The target was a MIP18 family-like domain-containing protein, or possibly a single domain of it. The site was a mostly helical patch, flanked by a loop, where hydrophobic side chains lay beside a pair of acidic ones.

Target sequence: MISKKDVLGELSLVIDPELNINIVDLGLIYDILIDQKKKSVEIVMTLTSPGCPLAIVFDEWVPNAAKKAAGVGEARVNLVWEPVWNPDKISENGKEELGILQ

The starting design, a minibinder of 89 residues: SSLYYDALRYLARIIPEGDASQDELIEAFIDFVAAGLDEGVDEDELARLAVYLIRQTKNPDENIEKLIELLEEQGFEEFARKFRAELAQ

Computed backbone of the complex, before any changes:
Amino acid sequence: MISKKDVLGELSLVIDPELNINIVDLGLIYDILIDQKKKSVEIVMTLTSPGCPLAIVFDEWVPNAAKKAAGVGEARVNLVWEPVWNPDKISENGKEELGILQ
Amino acid sequence: SSLYYDALRYLARIIPEGDASQDELIEAFIDFVAAGLDEGVDEDELARLAVYLIRQTKNPDENIEKLIELLEEQGFEEFARKFRAELAQ
């Protein structure tokens, strides 16, 4: 059975080039939609800034990472622009890595 | 269709697979850079993306060295200079 925790664990290996920390700690992952019957996941996510090239890269790398989670057969990215990302979405671990206190 | 976007997608696909030889990987990087320059992609943005991608490769220091060598040999000296500048950040 596919687990959101396992999927998030694999996604945490994907690094954002703007801030050089992983996309989970940056708060770029808005939702993980799991279809247990089809063994598929949809990664609802955004970017720190709009950029056509980075969308192409993540369209390859995010599904590839998600498919490494146990039970995932298919994965895709759903890139969204609402809600708009802001630095408050960065996790406590992400703030520590960036040197942003509190 | 954009040769730059096709080259970028191919490069993004082969990096995590890890099956490509160094020669194949660096050739893909050259194709990506050449297509971006030909299509008028901003060279500073292209250099930043190239640095990001090559740092995700299996042997980044060796790949960086080889890419710079071939960029200079193939007449992309100005881009090689921007690529080096971006690495220093």

All the structures were computed, and each effect came from comparing predicted interfaces, with nothing measured at the bench. Each variant was set against the current lead, the best design up to that point.

On the target, the site ran from Cys52 to Asn64 and took in the loop residues Ile15 and Pro17. The binder met it with its first and third helices. Along the first, Tyr5 and Leu8 covered the target's Cys52, Pro53, Ile56 and Val57, Arg9 reached the target's Asp59 and Glu60, and Ala12, Ile15 and Pro16 lay against the target's Trp61. From the third, the binder's Tyr52, Leu53 and Gln56 also closed around that tryptophan, with Tyr52 hydrogen-bonding to the backbone of the target's Ile15.

The first step was Pro16Ala, in the binder's first helix, and computed binding went up. The proline had rested against the target's Trp61, whereas the alanine lay against the target's Asn64. Proline restricts the backbone and has no amide hydrogen to offer a helix, so removing it may have let this segment settle more comfortably on the target. This variant became the current lead.

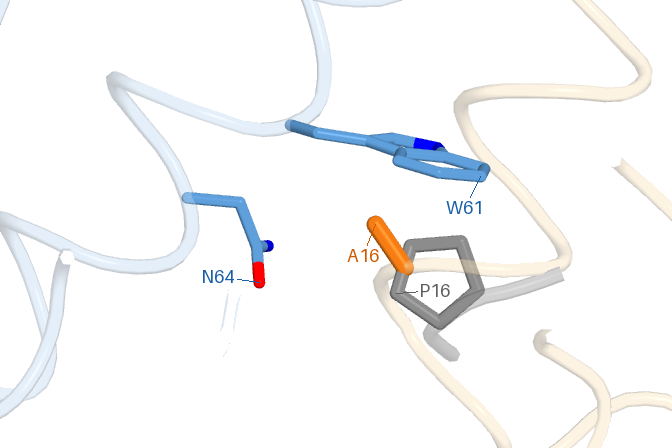
Pro16Ala beside the target's Trp61 and Asn64, with the old side chain gray, the new one orange and target residues blue, as in all the close-ups. Here and below, any dashes link polar atoms that lie close in one sampled model; the description keeps to bonds found in a majority of the models.

Arg9Leu, in the same helix, was expected to hurt badly. The arginine had laid its side chain across the target's Ile56 and Glu60 and formed salt bridges with Asp59 and Glu60. Leucine, shorter and uncharged, only grazed Ile56 and Glu60. The likely cost was the loss of both the charge pairing and the reach needed for close packing, and the arginine stayed.

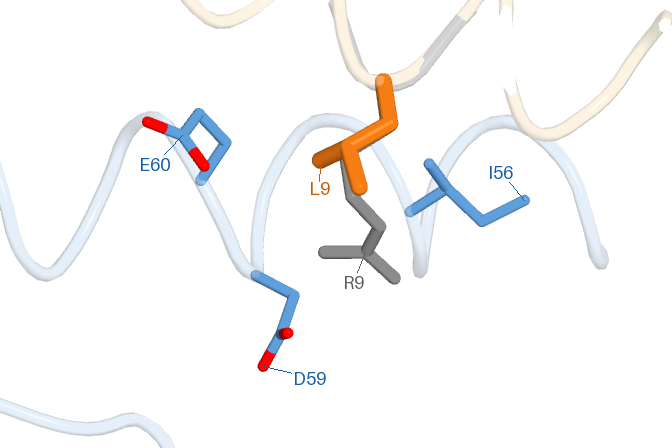
Arg9Leu with the target's Ile56, Asp59 and Glu60.

With Ile15Val on the binder, computed binding went down. Both side chains sat against the target's Trp61, so the partner had not changed. Valine is one carbon smaller, however, and presumably covered the indole ring less completely. The current lead kept its isoleucine.

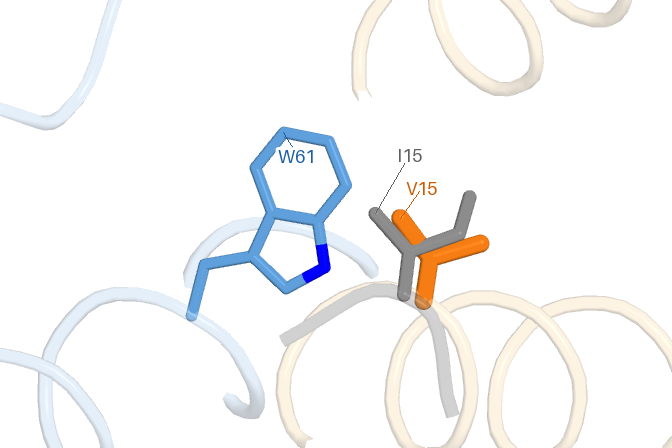
The binder's Ile15Val substitution next to the target's Trp61.

Tyr5Glu, near the start of the first helix, left computed binding about where it was. The tyrosine had touched the target's Cys52 and Ile56, and the glutamate retained only Ile56. Since an aromatic ring could be traded for an acid with so little effect, the contact with the cysteine probably contributed little. The substitution was not adopted.

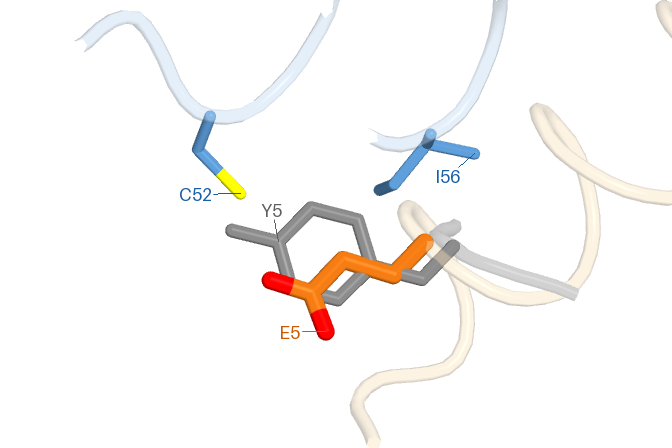
Tyr5Glu with the target's Cys52 and Ile56.

The next step, Glu17Thr, made no appreciable difference to the prediction. This first-helix position only brushed the target's Asn64, whichever residue occupied it. So marginal a contact apparently had little use for either the length or the charge of glutamate, and the current lead was unchanged.

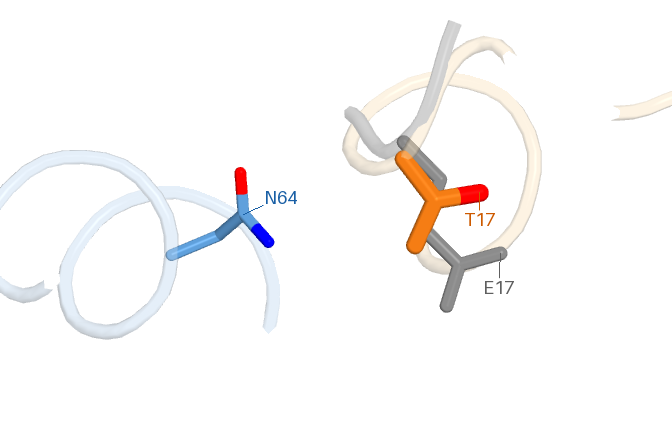
Glu17Thr near the target's Asn64.

Computed binding fell sharply with Ala12Tyr. The binder's alanine had nestled among the target's Val57, Glu60 and Trp61, with its backbone hydrogen-bonded to the tryptophan. With tyrosine there, the complex could not be placed with confidence, so no new contacts could be trusted. The simplest reading was that the helix approached the target too closely here to admit a ring, and the variant was dropped.

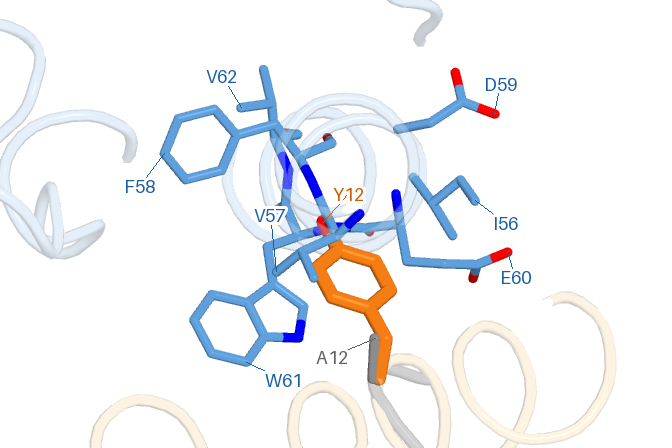
Ala12Tyr laid onto the earlier design's pose, with the target's residues from Ile56 to Val62, including Val57, Glu60 and Trp61.

Ala12Leu was also expected to hurt severely, and it too gave no reliable binding arrangement. Leucine suits helices and would ordinarily be a good partner for the target's Val57 and Trp61. That it fared as poorly as tyrosine pointed to size as the problem: there seemed to be room for a methyl group and not much more. Alanine was retained.

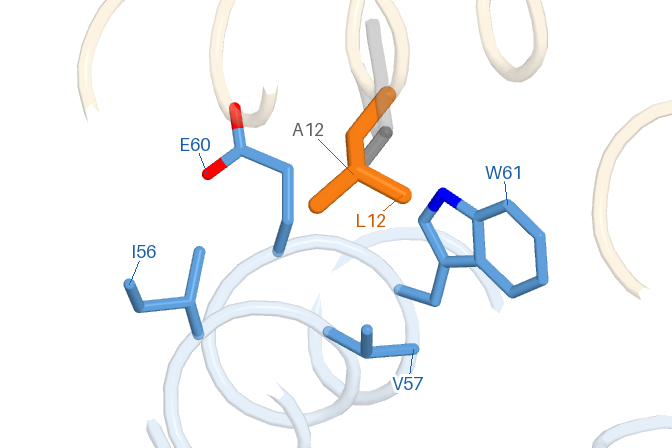
Ala12Leu with the target's Ile56, Val57, Glu60 and Trp61.

Arg9Ser lowered computed binding. The serine made a hydrogen bond to the target's Glu60, but the arginine's salt bridges to Asp59 and Glu60 were gone, as was its packing against Ile56. The loss was milder than with leucine, perhaps because a hydroxyl could still offer the carboxylate a polar partner. It was not enough to displace the current lead.

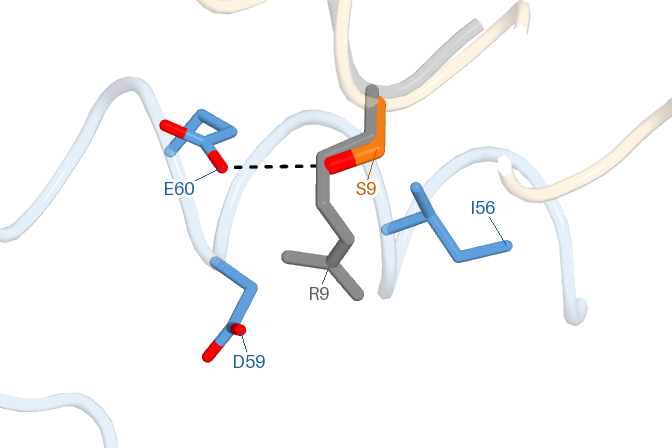
Arg9Ser with the target's Ile56, Asp59 and Glu60.

For Arg9Tyr, computed binding went down steeply. The binder was modelled in a different pose, with the tyrosine against the target's Pro53 and Leu54 and no longer engaging the acidic pair. Tyrosine has a hydroxyl too, but carries it on a bulky, rigid ring that may not have fitted where serine did. The shift suggested that Arg9 helped fix the binder's position, and the substitution was set aside.

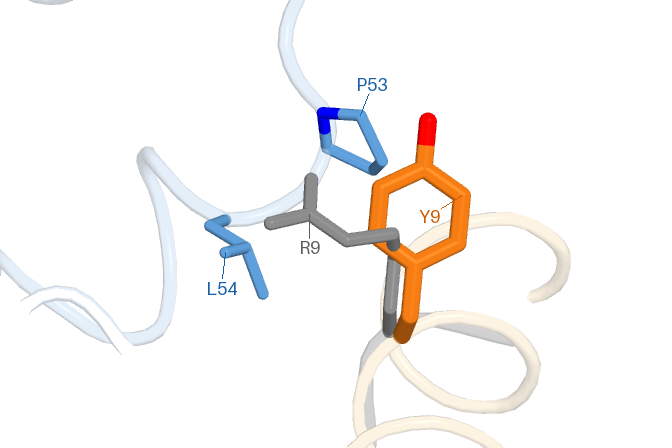
Arg9Tyr with the target's Pro53 and Leu54, the old binder laid onto the new pose.

One helical turn along, Arg13Tyr was expected to hurt. In the current lead this arginine lay against the target's Glu60, whereas the tyrosine hardly reached it. A flexible, positively charged side chain was probably the better neighbour for that acid than a neutral ring, and Arg13 remained.

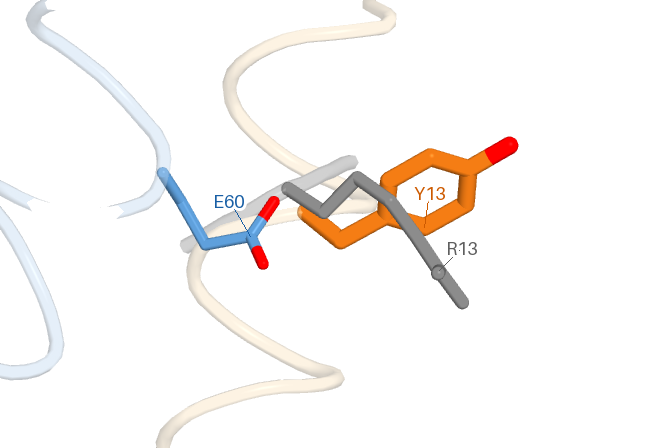
Arg13Tyr beside the target's Glu60.

Glu69Arg, in the binder's fourth helix, had essentially no effect on computed binding. Neither residue made a lasting contact with the target. Added positive charge this far from the site seemed to gain nothing from the target's acids, and it was not carried forward.

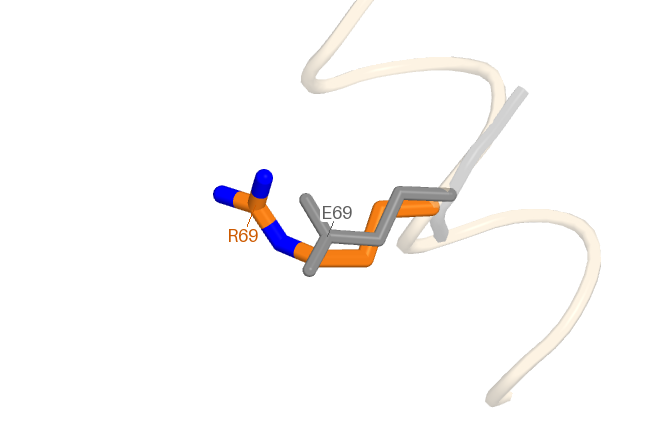
Glu69Arg, with no target residue close enough to be drawn.

Back in the first helix, Ala16Val held computed binding roughly level. The valine kept the alanine's contact with the target's Asn64 and also touched Trp61, without any evident benefit. That both residues served about equally fitted the idea that the earlier gain came from removing proline, more than from a particular side-chain contact. The current lead kept alanine.

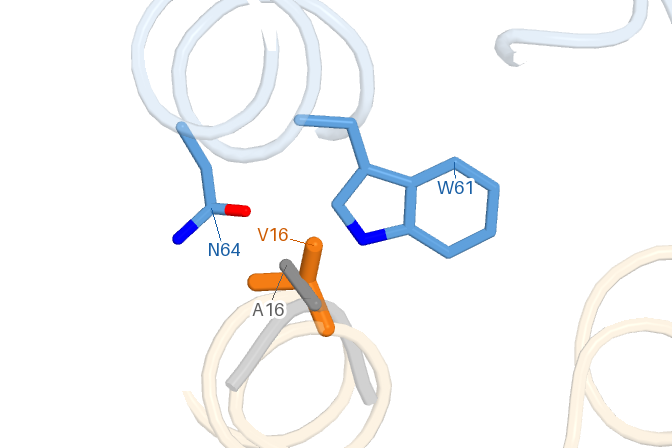
Ala16Val with the target's Trp61 and Asn64.

Gln56Asn, in the binder's third helix, was expected to help. The substitution preserved the amide and shortened the side chain by one methylene, and both residues lay against the target's Trp61. The shorter amide may have fitted more neatly beside the ring, although the contacts themselves did not explain the gain. This variant, which also carried Pro16Ala, became the current lead.

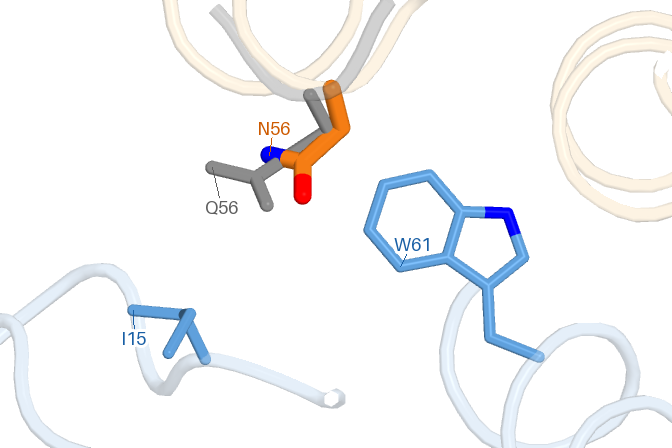
The binder's Gln56Asn substitution with the target's Ile15 and Trp61.

On that background, Arg9Val brought a large drop in computed binding. The pose changed, and the valine ended up against the target's loop at Pro17 and Glu18, away from Ile56, Asp59 and Glu60. Short and nonpolar, it had no means of pairing with the acids. As with the other replacements here, losing the long cationic side chain was the likely cause, and Arg9 was kept.

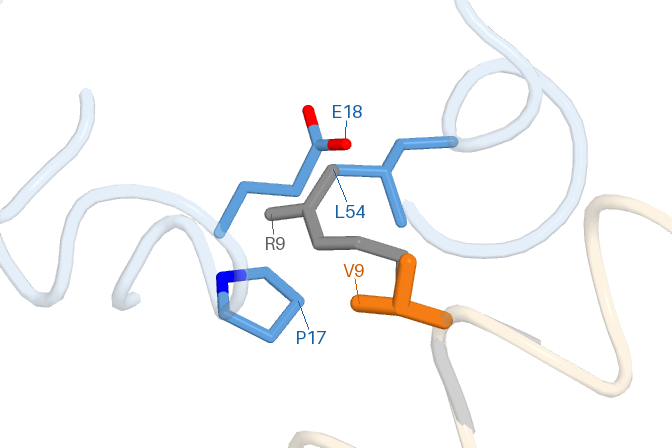
Arg9Val with the target's Pro17, Glu18 and Leu54, the old binder laid onto the new pose.

Computed binding scarcely moved with Lys66Glu. This fourth-helix position had no persistent contact with the target before or after the charge reversal. Together with the result at the binder's position 69, it suggested that charge on this part of the helix mattered little to the interface. The lysine stayed.

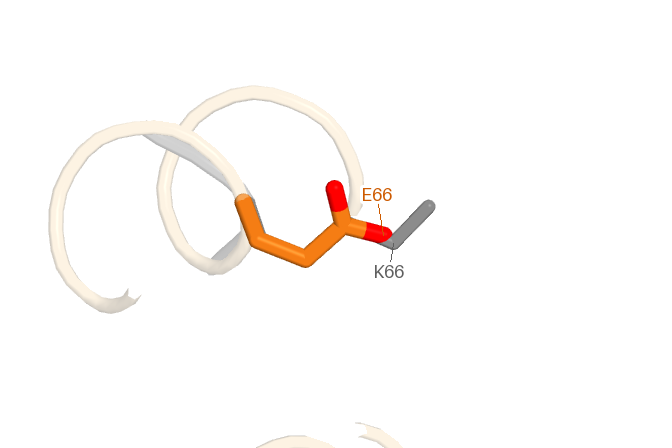
Lys66Glu, with no target residue near enough to be drawn.

Tyr5Glu was then tried on the lead containing Asn56, and computed binding was again about the same. As before, the glutamate kept the contact with the target's Ile56 and gave up the one with Cys52. The position thus appeared tolerant in both backgrounds, and the tyrosine was left in place.

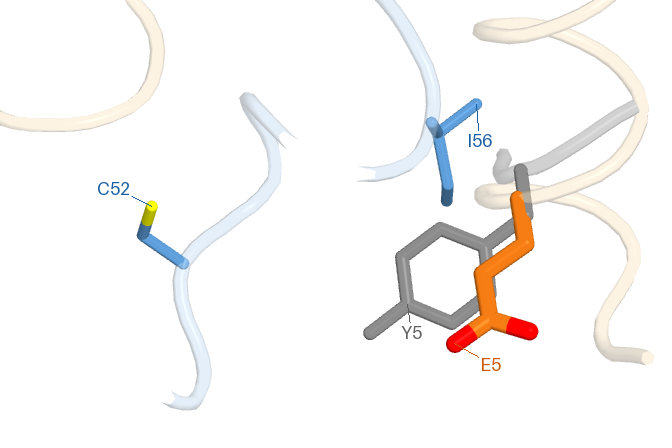
Tyr5Glu with the target's Cys52 and Ile56.

The best design overall carried just two substitutions, Pro16Ala and Gln56Asn. Its computed binding was far better than that of the starting design, and its interface was predicted with confidence. In that model the binder's Ala16 touched both Trp61 and Asn64 of the target, and Arg13 joined Arg9 in forming a salt bridge to the target's Glu60.

Final sequence: SSLYYDALRYLARIIAEGDASQDELIEAFIDFVAAGLDEGVDEDELARLAVYLIRNTKNPDENIEKLIELLEEQGFEEFARKFRAELAQ

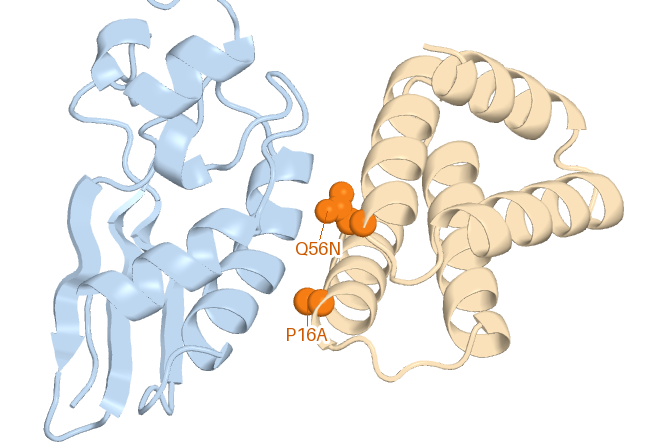
The whole final complex, with the target pale blue, the binder pale orange and the side chains that differ from the start shown as orange spheres.

Taken together, the predictions favored a binder that paired with the target's acids while fitting closely around its Trp61. For Asp59 and Glu60 they favored long, positively charged side chains, above all arginine at the binder's position 9, supported by another at 13. Around the tryptophan they favored alanine at binder position 12, isoleucine over valine at 15, alanine or valine over proline at 16, and asparagine over glutamine at 56. The binder's Leu8, Leu53 and Tyr52 supplied further hydrophobic packing, with a hydrogen bond from the tyrosine to the target's loop, but they were never varied and their importance was inferred from contacts alone.

Binder positions 5, 17, 66 and 69 were indifferent to the substitutions tried. The changes to avoid, on these predictions, were bulk at position 12 and loss of the arginine at position 9, especially to a hydrophobic or aromatic residue.